User: An exposed tyrosine sits on a strand in this site on Rpo11, a DNA-directed RNA polymerase subunit from Candidatus Micrarchaeum sp. How does an antibody Fv fit around it?

Target: MELNFKKDESKELMIEFDTGDLTLPDLIADRLNKNGDVSFAGVYKEHPEIGKPMLVIKTEKKKAREVLQKALEDIEGECEEMKDKLDKLQKRSK

Starting Fv: VH: EVQLQQSGPELVKPGASVKMSCKASGYTFTDYYIHWNKQSHGKSLEWIGYIDTEDGSKGYNHKFKGKATLTVDKSSSTAYMDVRTLTSEDSAVYYCGREEDGALDYWGQGTTLTVSS VL: DVLMTQTPLSLPVSLGDQASISCRSSQTVDENSWSNTLEWYLQKPGQSPKLLIYKVSNRFSGVPDRFSGSGSGTDFTLKISRVEAEDLGVYYCFQNYYGIATFGGGTKLEIK

Here is the predicted structure of the unmutated complex.
């Protein structure tokens, strides 16, 4: 997966994903919208059929990169929690 | 011909919610974003948000985060907007518009929402 | 946040006059972008808005050639070379910035 930073400013990020798949950028945008400092988080394609998705992030006070990193850490933590629960289920069924 | 047909007028009490619709015809619904806009009586247009009609991804004006919720039903070619916790300041005409290459080229006729005080 | 400022708020004219409406954006428009665009709309009384001009200067289908758009950067102008009765209403400039949309405050074109 290749990322192209179309804009990388203190309180604004625009990140183009090199695939047409919106799953990951949408998940990130949904997480970001739970953060009170985020004034906008959304995924936009110039052409819904053929355009590459652009994750657009604007923040009010905190650096946009820091807010994005926090969202990614939270998603990672949720994935680790699910993995731990699956491991416990496997031990029970064995 | 491209048409966006919006649901009829609503008269509701403060504190309630309303869900209005925008039914598209004459084109492939999933090829275009739908935007929603608000216009209080005698006031300027105000943008609410957009929705990607293919996968439901959306972006909101921060003034409307938590107030408006945008959804779509691909099988009926219909976009929806739910407005919650209504107050008299939500009384307005609400428009849907189809986006093509940045511009809102076709608009619905508007849904008038009146919140009785 | 993108801020759009239109002037004047009200523009009284006589039929046949030239009219000029200005729009200033806090966010630079990129003329080579499909995702950062500037448009003009007309809303006649009791009607939905209608697209007039897209991407700064392109007339939408069916729009008379007396309407012209111009500008670059943050400053844009809509001109009507000879105002007709059907041109009366409220004009809005609009910027779509990677999905984030913003309307100007509107300019009411009305008879003196």
């Amino acid at each position: 997966m290749e990322l192209n930073f179309k804009k990388d400013e203190s309180k604004e990020l625009m990140i183009e994903f090199d695939t047409g798949d919106l799953t990951l950028p949408d998940l990130i945008a949904d997480r970001l919208n739970k953060n009170g400092d985020v004034s906008f988080a959304g995924v936009y394609k110039e052409h819904p059929e053929i355009g590459k998705p652009m994750l657009v992030i604007k923040t009010e006070k905190k650096k946009a990169r820091e807010v994005l990193q926090k969202a990614l850490e939270d998603i990672e933590g949720e994935c680790e929690e699910m993995k731990d629960k699956l491991d416990k289920l496997q031990k029970r069924s064995k | 011909e491209v048409q966006l047909q919006q649901s009829g007028p609503e008269l509701v009490k403060p504190g309630a919610s309303v869900k209005m619709s925008c039914k598209a015809s004459g084109y492939t619904f999933t090829d275009y974003y739908i935007h929603w806009n608000k216009q209080s009586h005698g006031k300027s247009l105000e943008w609410i948000g957009y929705i990607d009609t293919e996968d439901g991804s959306k972006g909101y004006n921060h003034k409307f985060k938590g107030k408006a919720t945008l959804t779509v039903d691909k099988s009926s070619s219909t976009a929806y907007m739910d407005v919650r916790t209504l107050t008299s300041e939500d009384s307005a005409v609400y428009y849907c518009g189809r986006e093509e290459d940045g511009a809102l080229d076709y608009w619905g006729q508007g849904t008038t929402l009146t919140v009785s005080s | 946040d993108v801020l759009m400022t239109q002037t004047p708020l009200s523009l009284p004219v006589s039929l046949g006059d030239q009219a000029s409406i200005s729009c200033r954006s806090s966010q630079t428009v990129d003329e080579n972008s499909w995702s950062n665009t500037l448009e003009w709309y007309l809303q006649k009384p009791g009607q939905s808005p209608k697209l007039l001009i897209y991407k700064v200067s392109n007339r939408f289908s069916g729009v008379p050639d007396r309407f012209s758009g111009s500008g670059s950067g943050t400053d844009f102008t809509l001109k009507i070379s000879r105002v007709e009765a059907e041109d009366l209403g409220v004009y809005y400039c609009f910027q779509n910035y990677y999905g984030i949309a913003t309307f100007g405050g509107g300019t009411k074109l009305e008879i003196k």

Advisor: That tyrosine, target Y44, meets heavy-chain Y33 and E99. The target's F40 and M14 offer further nonpolar surface, and a loop runs from K45 to E49. All structures and binding outcomes here are model predictions, not measurements. Numbering is sequential along each chain, and each trial is compared with the parent sequence, the best design so far.

User: What happens with heavy-chain G102T and light-chain Y97N, in CDR-H3 and CDR-L3?

Advisor: The pair ranks lower. In the parent, G102 grazes target Y44, while Y97 hydrogen-bonds to target K7 and E12 and rests on M14. The variant has no reliable pose. Threonine may crowd the site or asparagine may fall short, but this trial cannot separate them.

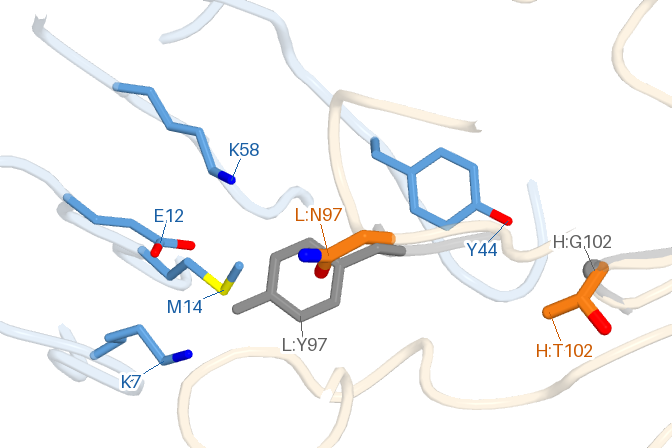
Light-chain Y97N and heavy-chain G102T on the parent's pose, with old side chains gray, new ones orange, and target K7, E12, M14 and Y44 blue. Here and below, any dashes link polar atoms that lie close in one sampled model; the text goes by what most predictions agree on, which may be fewer bonds.

User: And light-chain V56A, in CDR-L2?

Advisor: It is predicted to be harmless, ranking about level. Neither side chain keeps contact with the target, and the parent stays.

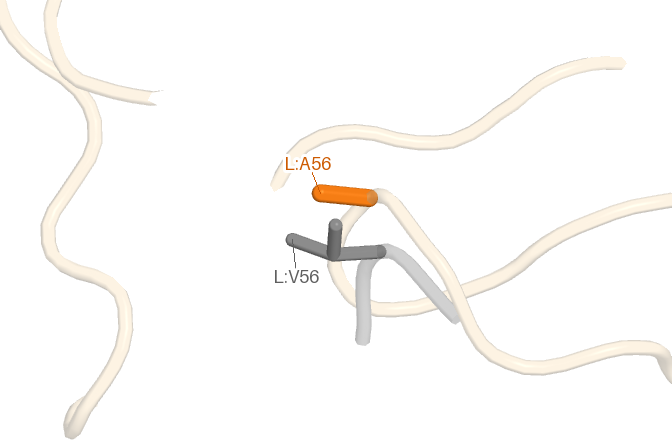
Light-chain V56A, with no target residue near enough to draw.

User: What about heavy-chain Y33D/K58V, in CDR-H1 and CDR-H2?

Advisor: Together they are predicted to be harmful. Y33 lies against target Y44 and P48 and hydrogen-bonds to the K45 backbone, whereas K58 only brushes target A41 and G42. No dependable pose emerges. Losing the ring is a plausible cause, though neither replacement is isolated.

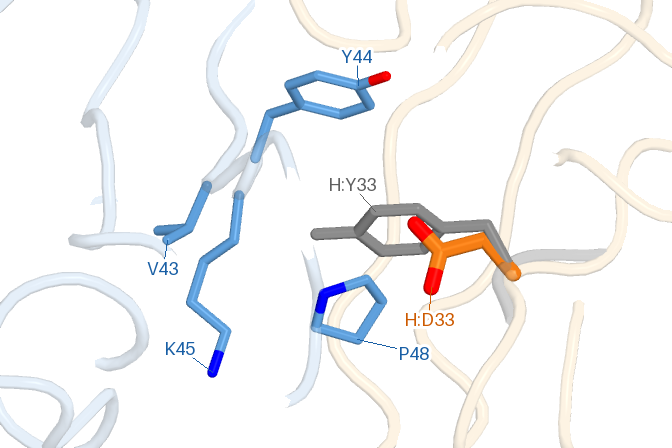
Heavy-chain Y33D on the parent's pose, with target Y44, K45 and P48.

User: How does light-chain N96W, in CDR-L3, fare?

Advisor: It ranks lower. Asparagine just reaches target Y44, and with tryptophan the placement becomes uncertain, perhaps because the large ring lacks room.

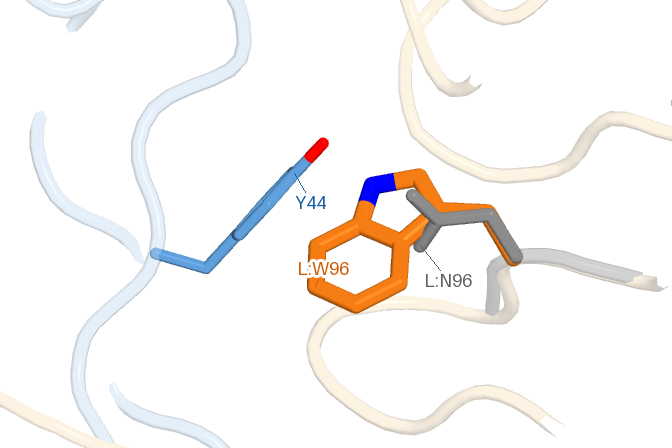
Light-chain N96W on the parent's pose, with target Y44.

User: And heavy-chain Y50R, in CDR-H2?

Advisor: This replacement is predicted to be harmful. Tyrosine covers target F40 and hydrogen-bonds to the V43 backbone. Arginine yields no trustworthy pose, and its flexible, charged chain probably suits that surface less than a ring does.

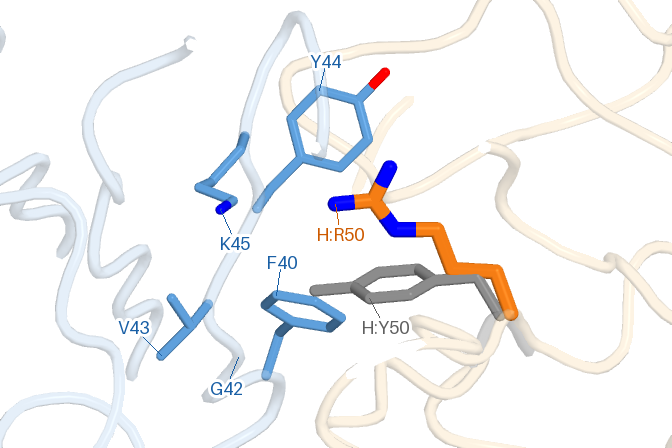
Heavy-chain Y50R on the parent's pose, with target F40 and V43.

User: What does heavy-chain Y33F do?

Advisor: It ranks lower, and its pose is uncertain. Phenylalanine keeps the ring that meets target Y44 and P48 but lacks the hydroxyl, which suggests that the hydrogen bond to the target's K45 backbone matters.

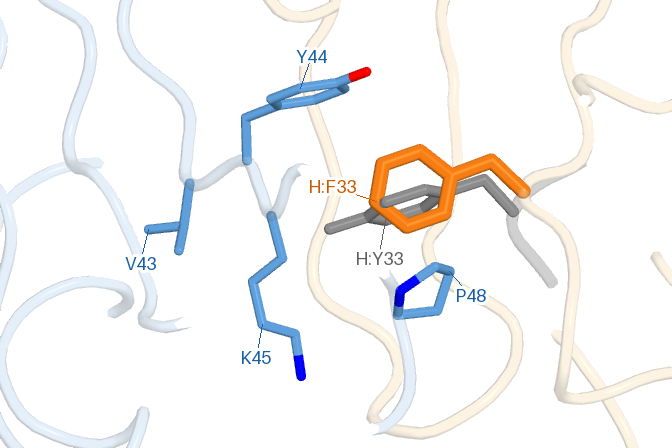
Heavy-chain Y33F with target Y44, K45 and P48.

User: How about heavy-chain G102D?

Advisor: The prediction is that it is harmful. Glycine sits at the edge of target Y44, and aspartate leaves the complex without a reliable pose. As with threonine, an added side chain may crowd this spot or disturb the loop's shape.

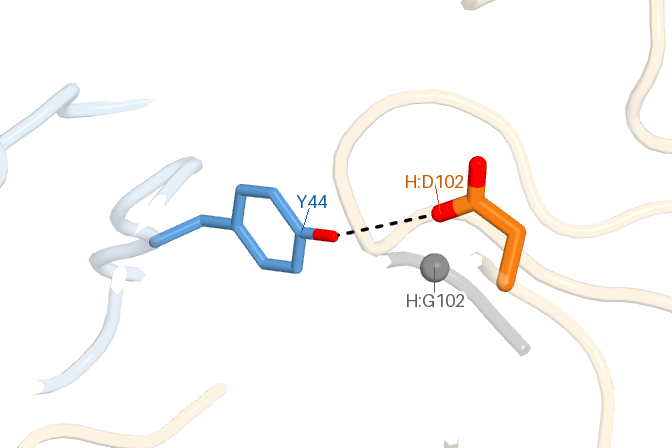
Heavy-chain G102D with target Y44.

User: And light-chain G99Y, in CDR-L3?

Advisor: It ranks lower. This glycine also skims target Y44, and the tyrosine variant cannot be placed with confidence. There may be no space for a ring.

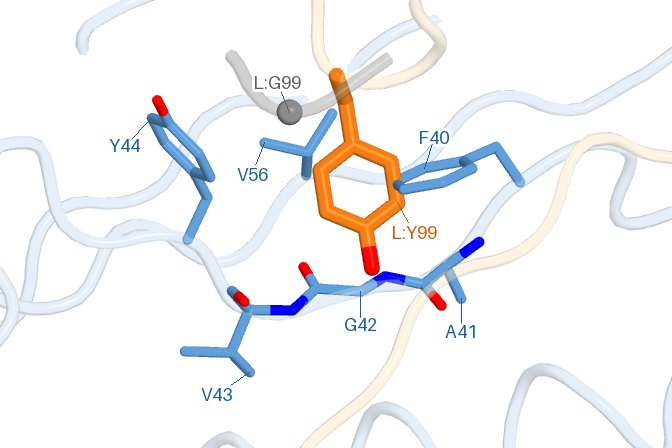
Light-chain G99Y on the parent's pose, with target F40, Y44 and V56.

User: What about light-chain G99Q?

Advisor: Glutamine is predicted to be harmful too, again with no dependable pose. Since a flexible polar chain also does poorly, glycine's small size or backbone freedom seems to count beside target Y44.

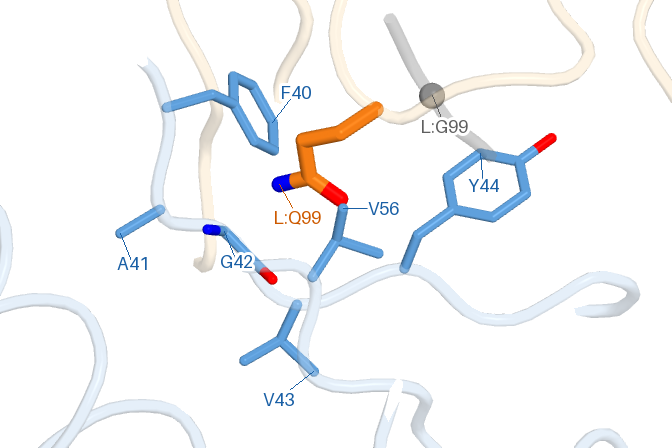
Light-chain G99Q on the parent's pose, with target F40, Y44 and V56.

User: What comes of heavy-chain E54Y and light-chain Y98F, in CDR-H2 and CDR-L3?

Advisor: The pair ranks far higher and becomes the parent sequence. E54 has no steady contact, but Y54 lies on target P48 and E49. F98 keeps the contact Y98 makes with target M14 and adds M54. Elsewhere, heavy-chain D52 gains target P48 and light-chain W34 gains Y44 and K45, while heavy-chain E99 stops packing on Y44. Rings suit proline and methionine surfaces, so either replacement could contribute.

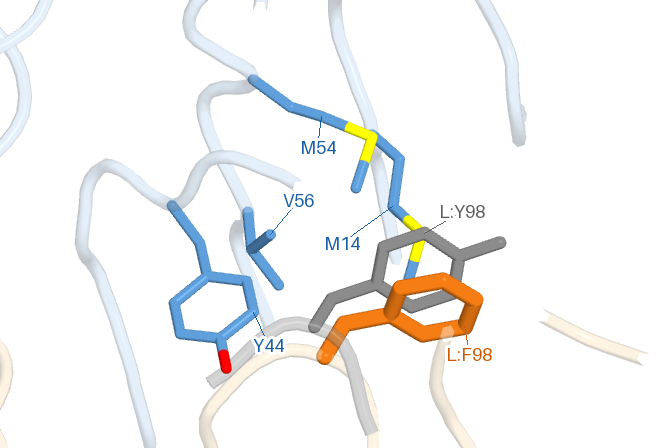
Light-chain Y98F with target M14, Y44, M54 and V56.

User: And heavy-chain D55S, in CDR-H2?

Advisor: It is predicted to be helpful and is carried forward. Aspartate rests on target L22 and forms a salt bridge with K45, while serine only grazes L22. Heavy-chain D52 also loses its bridge to K45, and light-chain Y97 gains target K58. The contacts do not readily explain the gain, though a neutral residue may sit more easily beside leucine.

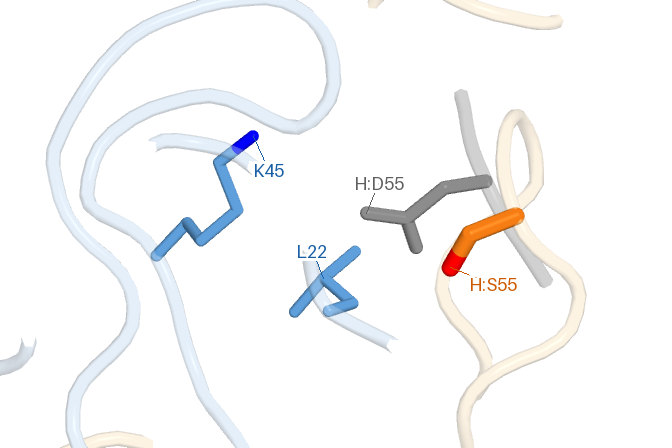
Heavy-chain D55S with target L22 and K45.

User: What about heavy-chain D52N, in the same loop?

Advisor: It ranks higher and joins the parent sequence. Asparagine keeps the packing on target P48 and adds a hydrogen bond to its backbone, plausibly because an amide can donate one where a carboxylate cannot. Heavy-chain Y54 now hydrogen-bonds to target E49, and heavy-chain D31 trades its proximity to that like charge for a bond to target H47. Light-chain W34 loses touch with target M54.

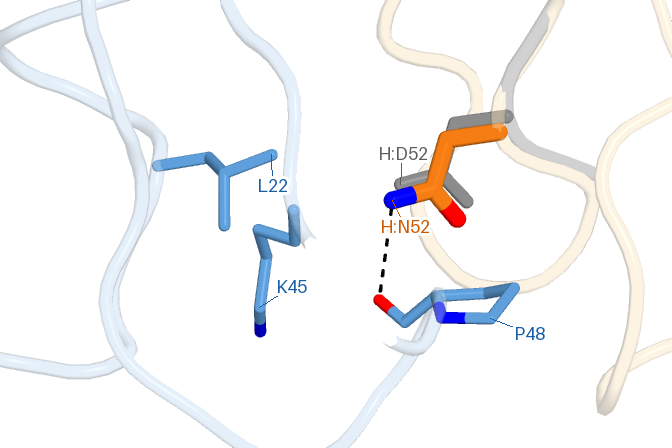
Heavy-chain D52N with target L22, K45 and P48.

User: How does light-chain E31L, in CDR-L1, do?

Advisor: It is predicted to be harmless, with no clear gain. Neither residue steadily touches the target, although light-chain W34 regains target M54. The parent is unchanged.

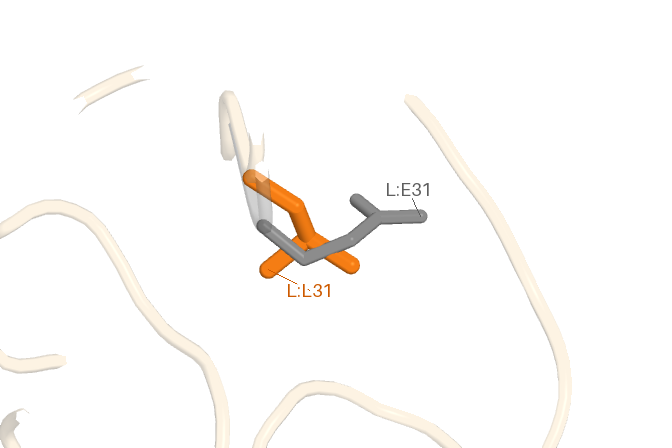
Light-chain E31L, with no target residue in range.

User: And light-chain G99R?

Advisor: It ranks far lower. Arginine reaches further than glycine, lying on target Y44 and hydrogen-bonding to the E46 backbone, and light-chain F98 also gains Y44. However, heavy-chain Y50 loses its packing on Y44, heavy-chain E99 its hydrogen bond to Y44, and light-chain W34 its contact with target K45. The added bulk appears to displace better interactions.

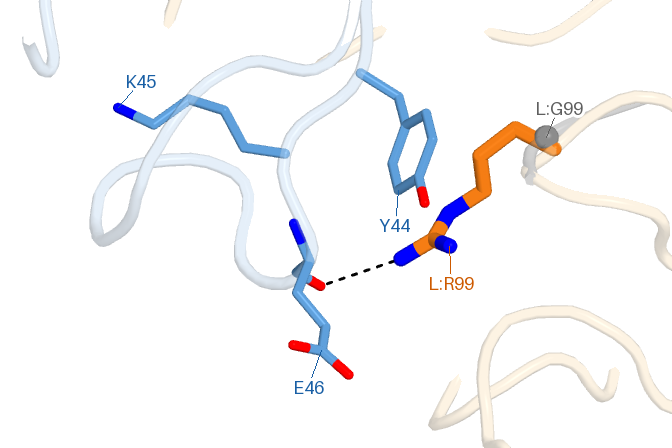
Light-chain G99R with target Y44, K45 and E46.

User: What about heavy-chain Y33W with light-chain I100Y, in CDR-L3?

Advisor: The combination is predicted to be very harmful. In the parent, Y33 holds target Y44, K45 and P48, and I100 sits against target F40 and K58. The variant has no reliable pose. Tryptophan lacks the hydroxyl and both residues grow, so either could be responsible.

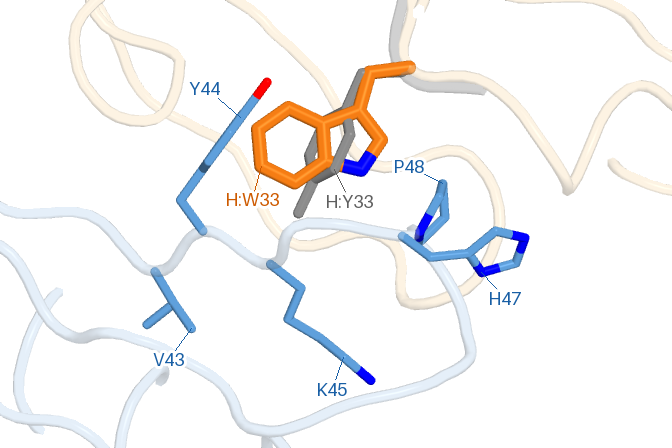
Heavy-chain Y33W on the parent's pose, with target Y44, K45 and P48.

User: And light-chain W34Y, in CDR-L1?

Advisor: It ranks about the same, so the parent stays. Tyrosine keeps target Y44 and E46 but gives up K45, while heavy-chain E99 packs on Y44 again. Either ring seems adequate.

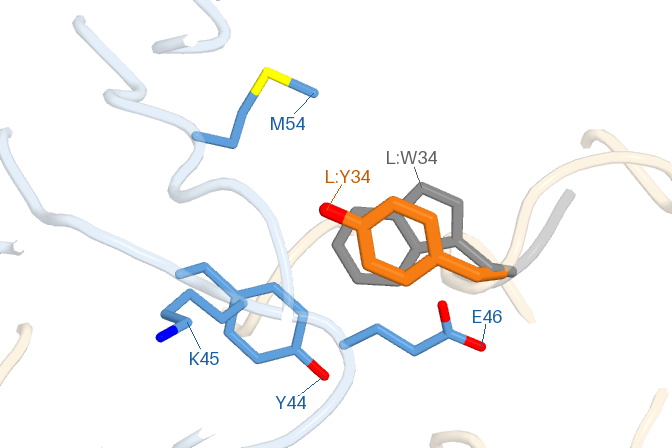
Light-chain W34Y with target Y44, K45 and E46.

User: What does light-chain F98E do?

Advisor: It ranks far lower. Glutamate still touches target M14, as phenylalanine does, and also reaches M54, so lost contact is not the explanation. Placing a charge against two methionines is probably costly.

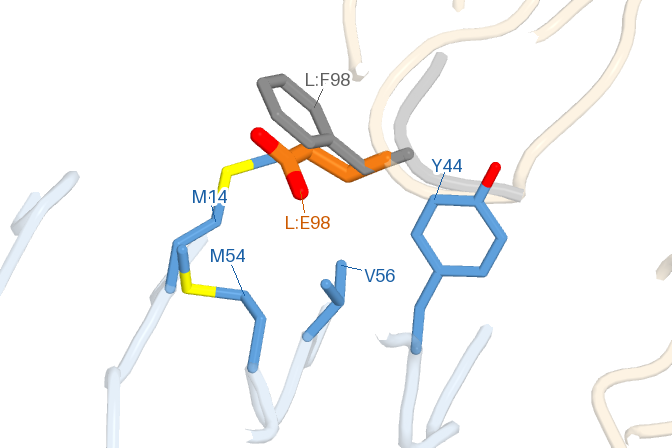
Light-chain F98E with target M14 and M54.

User: And light-chain N96L/G99R?

Advisor: This pair is predicted to be strongly harmful. Both original residues lightly touch target Y44, and the variant has no dependable pose. G99R does badly alone, and leucine evidently does not rescue it.

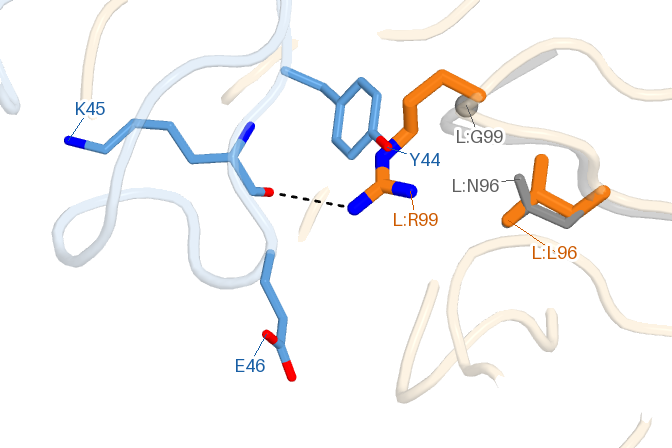
Light-chain N96L/G99R with target Y44, K45 and E46.

User: Which design comes out best?

Advisor: The one carrying heavy-chain D52N/E54Y/D55S and light-chain Y98F. It ranks far higher than the start, with a confidently predicted interface.

Final Fv: VH: EVQLQQSGPELVKPGASVKMSCKASGYTFTDYYIHWNKQSHGKSLEWIGYINTYSGSKGYNHKFKGKATLTVDKSSSTAYMDVRTLTSEDSAVYYCGREEDGALDYWGQGTTLTVSS VL: DVLMTQTPLSLPVSLGDQASISCRSSQTVDENSWSNTLEWYLQKPGQSPKLLIYKVSNRFSGVPDRFSGSGSGTDFTLKISRVEAEDLGVYYCFQNYFGIATFGGGTKLEIK

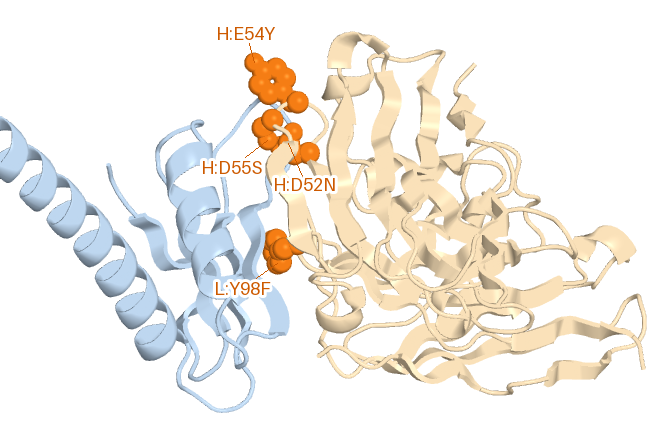
The final complex, with the target pale blue, the binder pale orange and the changed side chains as orange spheres.

User: What does this target want from a binder?

Advisor: The predictions favor tyrosines at heavy-chain 33 and 50, which pack around target Y44, P48 and F40 while hydrogen-bonding to the target's backbone. Heavy-chain E99 adds a hydrogen bond to Y44. In CDR-H2 they favor neutral residues over acids: asparagine at 52, serine at 55 and, with less certain individual credit, tyrosine at 54 against target P48 and E49.

On the light chain, the favored design has an aromatic ring at 34 beside target Y44, phenylalanine at 98 against M14, tyrosine at 97 reaching K7 and E12, and isoleucine at 100 on F40. Positions 97 and 100 change only in pairs, so their needs are less certain.

The predictions argue against replacing the glycines at light-chain 99 and heavy-chain 102, adding bulk at light-chain 96, removing the hydroxyl of heavy-chain Y33, or putting arginine at heavy-chain 50 or an acid at light-chain 98.